Interviewer: The target is a bacterial shikimate kinase: MNIVLIGYRGTGKSIVAQELAARLQMQAISMDAEIVRLAGMSIPQIVEKFGWDRFREMESEVARAMALKDNVIVDTGGGVIERSENIAALGQSGLIFWLQASVDVIVGRIEGGTERPALVAGKTFTEEVAEVLARRTPKYAAACHHAIDTDRIAPEQVAAAIITLWEKKKTA

The starting binder is a 72-residue miniprotein: SDEELNALVARFERFGKRFLRRRGLDYDELARENPAKFRKKFYIILYEYRDDFDDEEKNALLKYFRKPFRRQ

Computed backbone of the complex, before any changes:
């Protein structure tokens, strides 16, 4: 049974994926890195040459490929939830964990924690993130089997919580 | 509509200005004075903030900025 990580940027998916891989002796697979490997170019280059829809097609191809694997950790792009077939495929052979963080924690992680968000055209970065996260939250909630709040716990503790839930599902 | 597109472009520009400022670059100056470099940065910025726009919005931004996606 796979472990699948979803969530908005700044929630620590990649760090948690590496912690899980070390603790479980499992392969961690970045879906974006798989897209780059299959395309032979960076994602900005895919988008420049072929458009955003081609990137999403490749993301769906990789999601279907992950469905055929067992006992891997899948680190997804934050927009994987934009196509319901990706979630269906990933959930077919995996348990989906939504890594959550509050707006302030996300902004602090993105901006390095020591800078005040600058105004650009009358909006702070915090306000921009809050608006986007409000739109994204229902999709993450609908897609996940479990939600893990990362605000106040280290990546090691997030990984431990995931392992507990994943092992419980395996023995149920 | 033109209003929705203008609001979308303004939102992208706010993200782009923040992105480039953190790298010691000015968005408007780069766009004016080095359009080729700006165009490469556009795709990097769009990918960096890919979670901050839905796919319909990203496709509209690609059309608005017109290369190579919208070459006639």
């Amino acid at each position: 049974m796979n472990i699948v990580l979803i969530g908005y940027r700044g929630t620590g998916k990649s760090i948690v994926a590496q912690e899980l891989a070390a603790r479980l002796q499992m392969q961690a697979i970045s879906m974006d890195a798989e897209i780059v490997r299959l395309a032979g170019m960076s994602i900005p280059q895919i988008v420049e040459k072929f458009g955003w829809d081609r990137f999403r097609e490749m993301e769906s191809e990789v999601a279907r490929a992950m469905a055929l694997k067992d006992n891997v950790i899948v680190d997804t792009g934050g927009g994987v939830i934009e196509r319901s077939e990706n979630i269906a495929a990933l959930g077919q052979s995996g348990l989906i964990f939504w890594l959550q963080a509050s707006v302030d924690v996300i902004v602090g992680r993105i901006e390095g924690g020591t800078e005040r968000p600058a105004l650009v055209a009358g909006k702070t970065f915090t306000e921009e993130v809050a608006e986007v996260l409000a739109r994204r939250t229902p999709k993450y909630a609908a897609a996940c089997h479990h939600a893990i709040d990362t605000d106040r716990i280290a990546p090691e503790q997030v990984a431990a919580a995931i392992i507990t839930l994943w092992e419980k599902k395996k023995t149920a | 509509s033109d209003e929705e597109l203008n609001a979308l472009v303004a939102r992208f520009e706010r993200f782009g200005k923040r992105f480039l400022r953190r790298r010691g670059l000015d968005y408007d100056e780069l766009a004016r004075e080095n359009p080729a470099k700006f165009r490469k940065k556009f795709y990097i910025i769009l990918y960096e903030y890919r979670d901050d726009f839905d796919d319909e919005e990203k496709n509209a931004l690609l059309k608005y900025f017109r290369k190579p996606f919208r070459r006639q």

Where do they meet?

Designer: The binder's first helix lies against target Phe125 and Glu128. Its third runs from target Pro44 to the loops holding Tyr8, Arg9 and Gly78, and its fourth covers target Trp52. Every structure and outcome here comes from computer prediction, with nothing measured. Each variant is compared with the reference, the best design so far.

Interviewer: Take binder edits of arginine in place of Lys17, lysine in place of Arg22 and valine in place of Tyr49.

Designer: Predicted binding is unchanged, so the reference stays. Position 17 leaves target Val120, and Val49 gives up most of tyrosine's contact with target Arg9 and Phe125. Lys22 adds hydrogen bonds to the target backbone at Ile110 and Glu111, perhaps compensating.

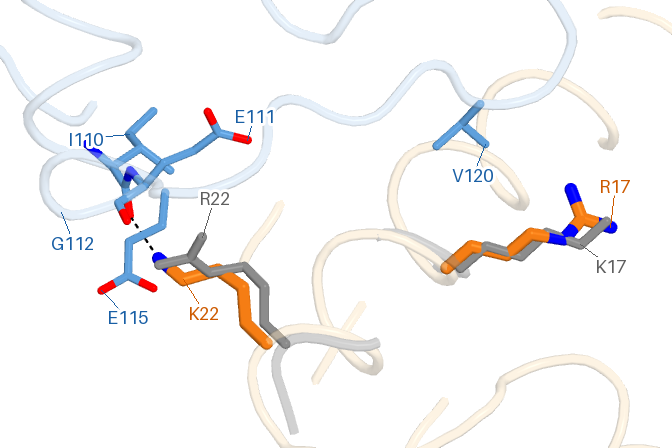
Lysine in place of Arg22 and arginine in place of Lys17 near target Ile110, Glu111 and Val120, with old side chains gray, new ones orange and target residues blue. The close-ups each come from a single predicted structure, whose polar contacts are dashed; the description keeps to bonds found in a majority of the models.

Interviewer: What about tyrosine in place of Phe15, phenylalanine in place of Arg21 and tyrosine in place of Lys40?

Designer: The modelled interface deteriorates. Tyr15 still rests on target Phe125 and Glu128, and position 21 remains peripheral. Tyr40 loses lysine's salt bridge to target Glu48, a plausible cost.

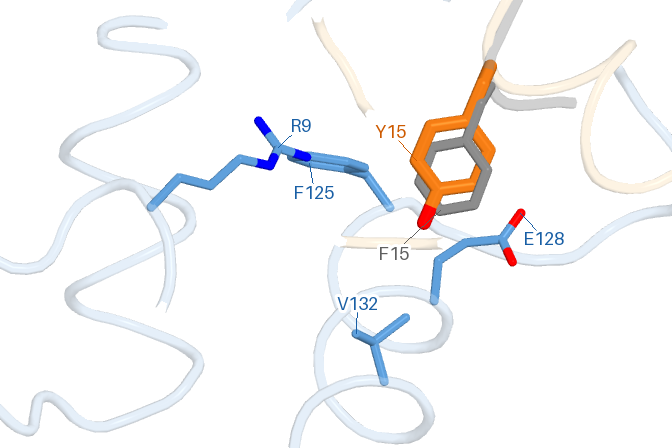
Tyrosine in place of Phe15, with target Phe125 and Glu128.

Interviewer: And alanine in place of both Arg18 and Ile44?

Designer: That is expected to reduce affinity sharply. Arg18 lies against target Val120 and Phe125, hydrogen-bonds to the Lys123 backbone and pairs with Glu128; alanine meets only Pro117. Ala44 hardly reaches target Pro44. Either truncation could be responsible.

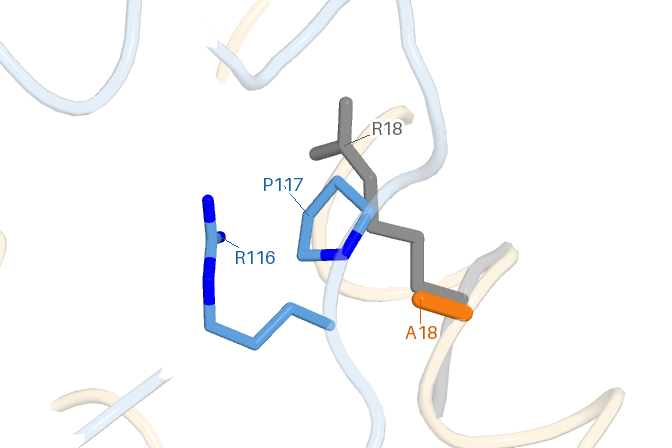
Alanine in place of Arg18 near target Arg116 and Pro117, with the old binder laid onto the new pose.

Interviewer: Isoleucine in place of Lys17, lysine in place of Arg22 and methionine in place of Tyr43?

Designer: Predicted binding is reduced. Ile17 keeps target Val120, Lys22 pairs with Glu111, and Met43 covers Pro44, Val47 and Glu48 as tyrosine does. However, binder Lys40, Tyr47 and Asp51 each lose a polar interaction, so the cost may be indirect.

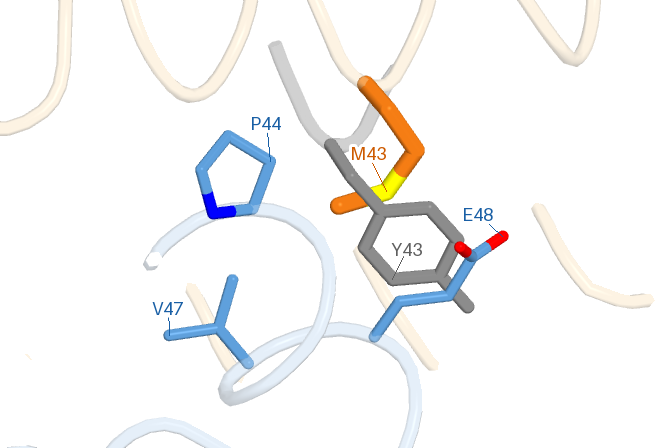
Methionine in place of Tyr43, with target Pro44, Val47 and Glu48.

Interviewer: Leucine in place of Arg11, asparagine in place of Lys40 and histidine in place of Arg50?

Designer: The modelled interface deteriorates badly. Leu11 removes a positive charge near target Arg135 and touches Glu128, but two salt bridges disappear: position 40's to target Glu48 and position 50's to target Asp32. Histidine's contact with target Trp52 and Gly78 apparently cannot compensate.

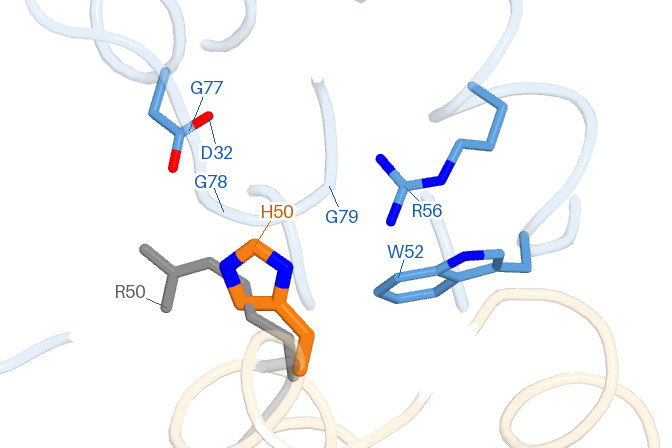
Histidine in place of Arg50, with target Asp32, Trp52 and Gly78.

Interviewer: Serine in place of Arg18, with tyrosine in place of Asp55?

Designer: These are predicted to weaken binding. Serine is too short for arginine's network around target Glu128. Tyr55 gains a hydrogen bond to target Asp53 but gives up aspartate's hydrogen bond to Trp52 and salt bridge to Arg56.

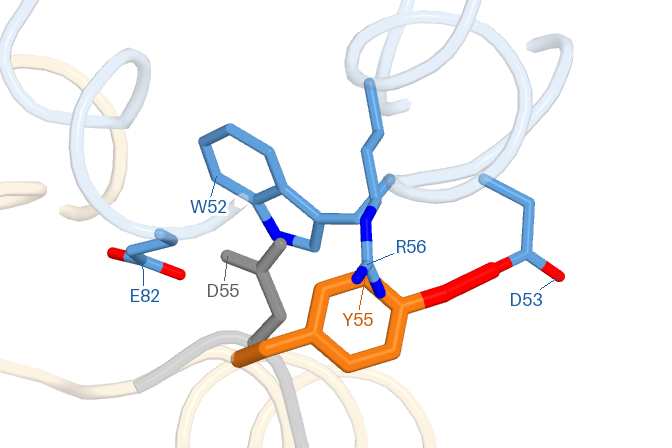
Tyrosine in place of Asp55, with target Trp52, Asp53 and Arg56.

Interviewer: Histidine in place of Arg50, with asparagine in place of Leu62?

Designer: Predicted binding is reduced. His50 again lacks the bridge to target Asp32. Polar Asn62 leaves target Val47 and Trp52, a hydrophobic patch that probably suits leucine better.

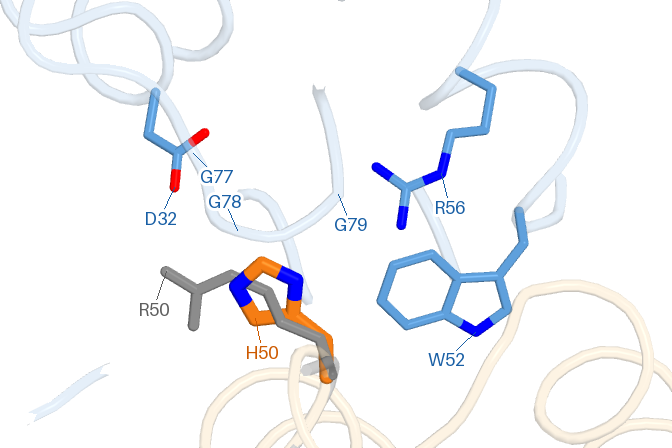
Histidine in place of Arg50, with target Asp32, Trp52 and Arg56.

Interviewer: Tyrosine in place of Phe15, with threonine in place of Asp51?

Designer: Expected affinity falls steeply, and the binder has no reliable placement, so new contacts cannot be read. Asp51 hydrogen-bonds to the target backbone at Arg9 and Gly79. Backbone amides welcome a carboxylate, which makes its removal my suspect.

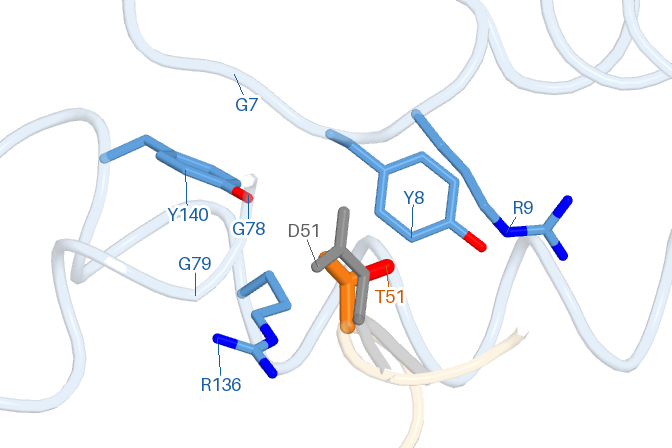
Threonine in place of Asp51 near target Arg9, Gly79 and Arg136, with the variant laid onto the earlier design's pose.

Interviewer: Tryptophan in place of Arg11, with methionine in place of Arg50?

Designer: Predicted binding is greatly reduced, again without a trustworthy binding mode. Methionine cannot form arginine's salt bridge to target Asp32, and tryptophan adds bulk near target Arg135, but the cause is unresolved.

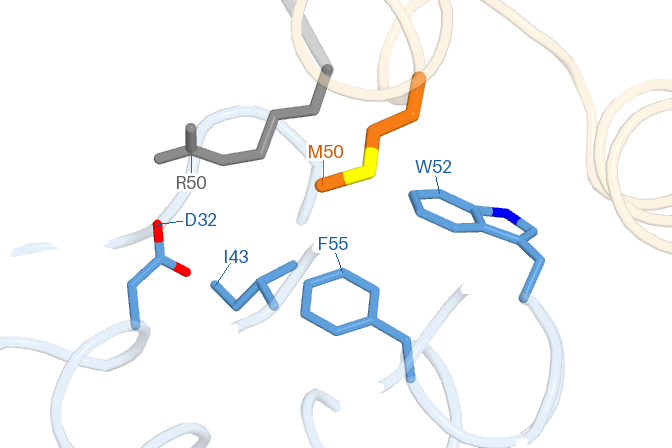
Methionine in place of Arg50, with target Asp32, Trp52 and Phe55.

Interviewer: Glutamate in place of both Arg50 and Asp51?

Designer: The pair is expected to enhance affinity and becomes the reference. Glu50 trades the bridge to target Asp32 for one to Arg56, despite Asp32's like charge nearby. So position 50 may need a charged partner on either side. The longer Glu51 keeps the hydrogen bond to target Arg9's backbone, and adds a salt bridge to Arg136 and a hydrogen bond to Tyr140. Neither edit can be credited alone.

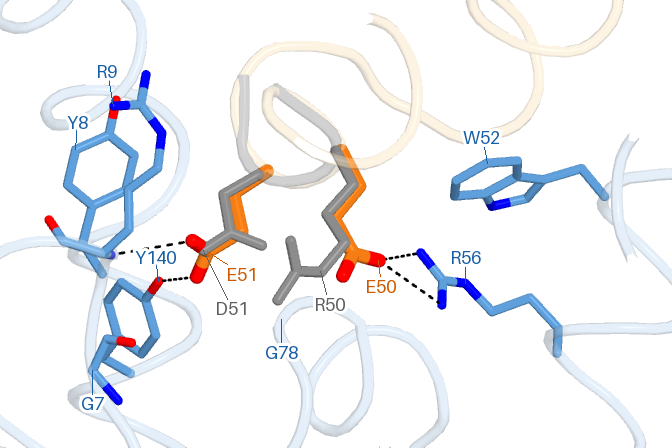
Glutamate in place of Arg50 and Asp51, with target Arg9, Arg56 and Tyr140.

Interviewer: Leucine in place of Lys37, glutamate in place of Ile44 and leucine in place of Lys58?

Designer: The modelled interface deteriorates severely. Position 37 stays clear of the target, and Leu58 keeps target Trp52 while removing a positive charge near Arg56. Glu44 still meets target Pro44, but a charge against that nonpolar ring is plausibly costly.

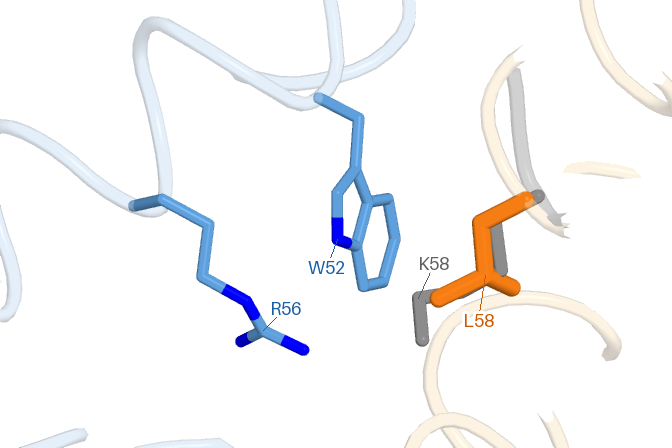
Leucine in place of Lys58, with target Trp52 and Arg56.

Interviewer: Leucine in place of Arg18, with tyrosine in place of Arg39?

Designer: This variant is predicted to weaken binding. Leu18 retains target Phe125 but cannot make arginine's polar links to Lys123 and Glu128. Position 39 loses only a glancing contact with target Glu48, so position 18 seems the likelier cause.

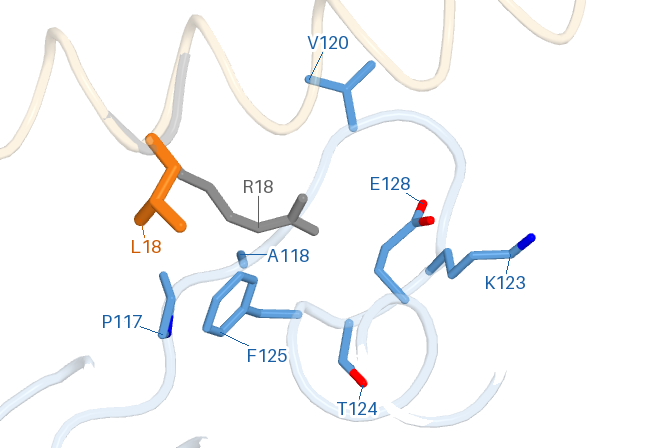
Leucine in place of Arg18, with target Lys123, Phe125 and Glu128.

Interviewer: Tyrosine in place of Phe15, alanine in place of Lys58 and isoleucine in place of Leu62?

Designer: Predicted binding is improved, and all three join the reference. Ala58 still touches target Trp52 without lysine's charge near Arg56, which may relieve repulsion. Tyr15 keeps target Glu128 but leaves Phe125, while Ile62 keeps Trp52 but leaves Val47. Binder Tyr47 and Glu50 now reach target Phe55, though Glu51 loses its bond to Tyr140. The credit cannot be divided.

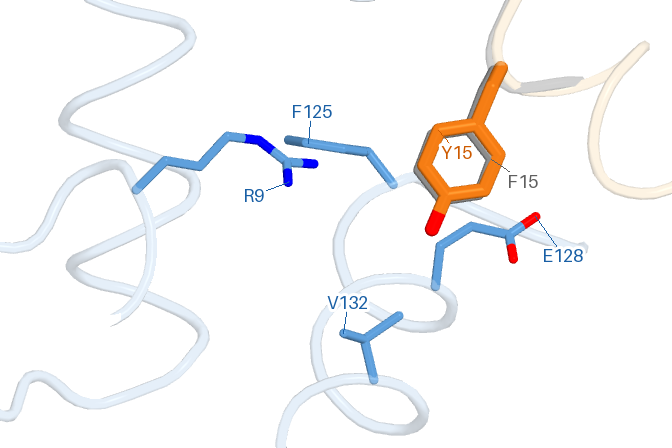
Tyrosine in place of Phe15, with target Phe125 and Glu128.

Interviewer: Leucine in place of both Lys37 and Ala58?

Designer: Expected affinity drops. Leu37 makes no lasting target contact, and Leu58 touches target Trp52 as alanine does. Binder Glu50 slips off target Phe55, but the contacts explain little.

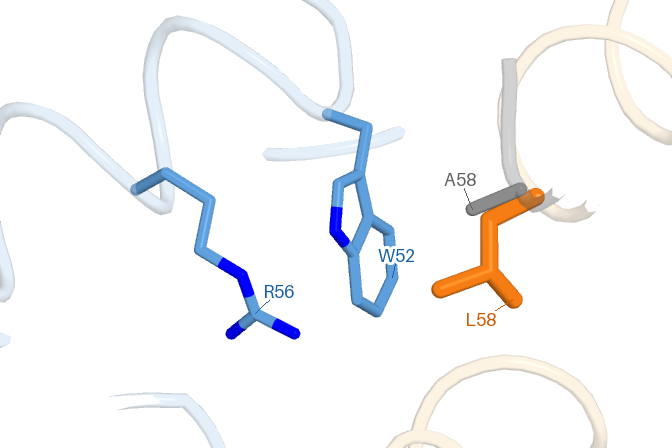
Leucine in place of Ala58, with target Trp52 and Arg56.

Interviewer: Glutamate in place of Ile44, with leucine in place of Ala58?

Designer: Predicted binding is much reduced. The pair still touches target Pro44 and Trp52, while binder Tyr47 loses target Phe55. Again a large loss accompanies a charge against proline.

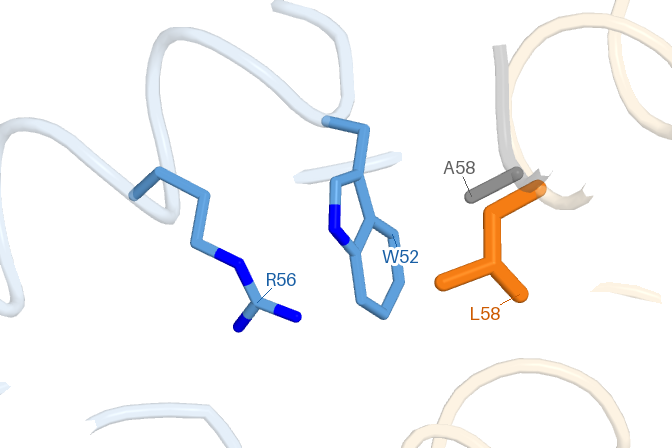
Leucine in place of Ala58, with target Trp52 and Arg56.

Interviewer: Threonine in place of Asp54, with leucine in place of Ala58?

Designer: The modelled interface deteriorates. Thr54 only brushes target Arg135, where aspartate has no stable contact, and Leu58 stays on target Trp52. Binder Glu50 again loses target Phe55, though the cause is unclear.

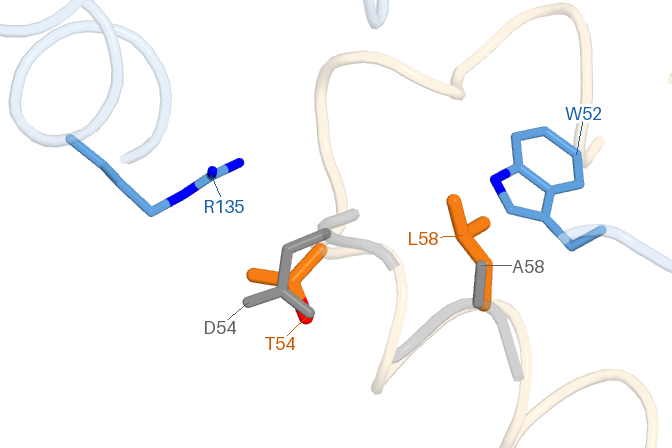
Leucine in place of Ala58 and threonine in place of Asp54, with target Trp52 and Arg135.

Interviewer: Glutamate in place of Ile44, aspartate in place of Glu56 and leucine in place of Ala58?

Designer: These are expected to reduce affinity heavily. Binder position 56 stays off the target, and the other two keep their partners. Every variant with Glu44 fares much worse, although that edit never appears alone.

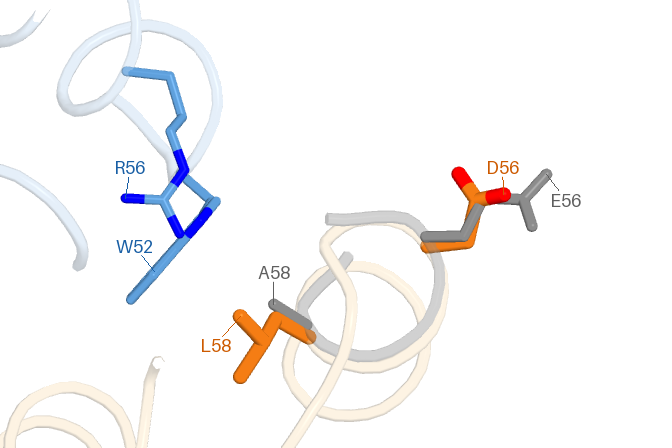
Leucine in place of Ala58 and aspartate in place of Glu56, with target Trp52 and Arg56.

Interviewer: Arginine in place of Asn6, leucine in place of Ala58 and glutamate in place of Pro68?

Designer: Predicted binding is essentially unchanged, and the reference stands. Positions 6 and 68 remain off the interface, and Leu58 keeps target Trp52. Leucine therefore looks tolerable there, unless new links from binder Arg11 to target Glu128 and binder Arg66 to target Glu48 mask a cost.

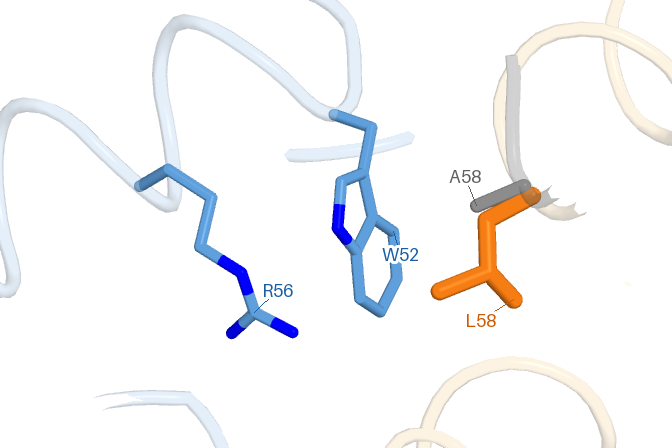
Leucine in place of Ala58, with target Trp52 and Arg56.

Interviewer: Which design comes out best?

Designer: The one carrying Tyr15, Glu50, Glu51, Ala58 and Ile62, with a confidently modelled interface and better predicted binding than the start: SDEELNALVARFERYGKRFLRRRGLDYDELARENPAKFRKKFYIILYEYEEDFDDEEANALIKYFRKPFRRQ

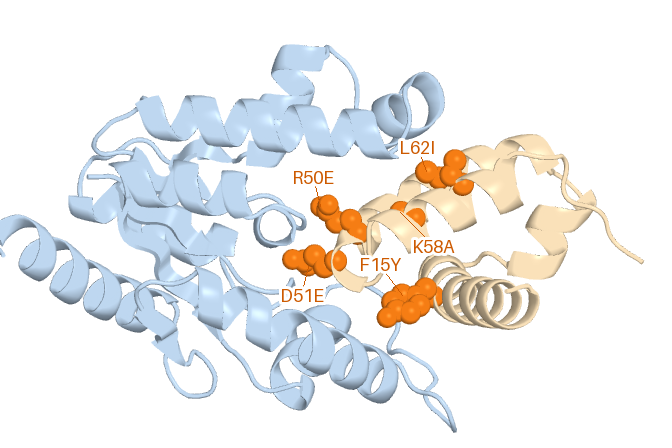
The whole final complex, target pale blue and binder pale orange, with side chains that differ from the start as orange spheres.

Interviewer: So what does this target want?

Designer: The predictions favor an acidic center: binder Glu50 and Asp55 facing target Arg56, Glu51 engaging Arg136 and the Arg9 backbone, and the unedited Asp52 pairing with Arg9. Around it they favor nonpolar contact, with binder Ile44, Tyr43 and Tyr47 over target Pro44, and Ala58 and Ile62 on Trp52. At the edges they favor long basic side chains: binder Lys40 for target Glu48, and Arg14 and Arg18 near Glu128 and Phe125.

They argue against charge at binder position 44, shortening Arg18, a polar residue at 62, and neutral replacements at 40, 50, 51 or 55. Since the edits come in groups, each preference is an inference.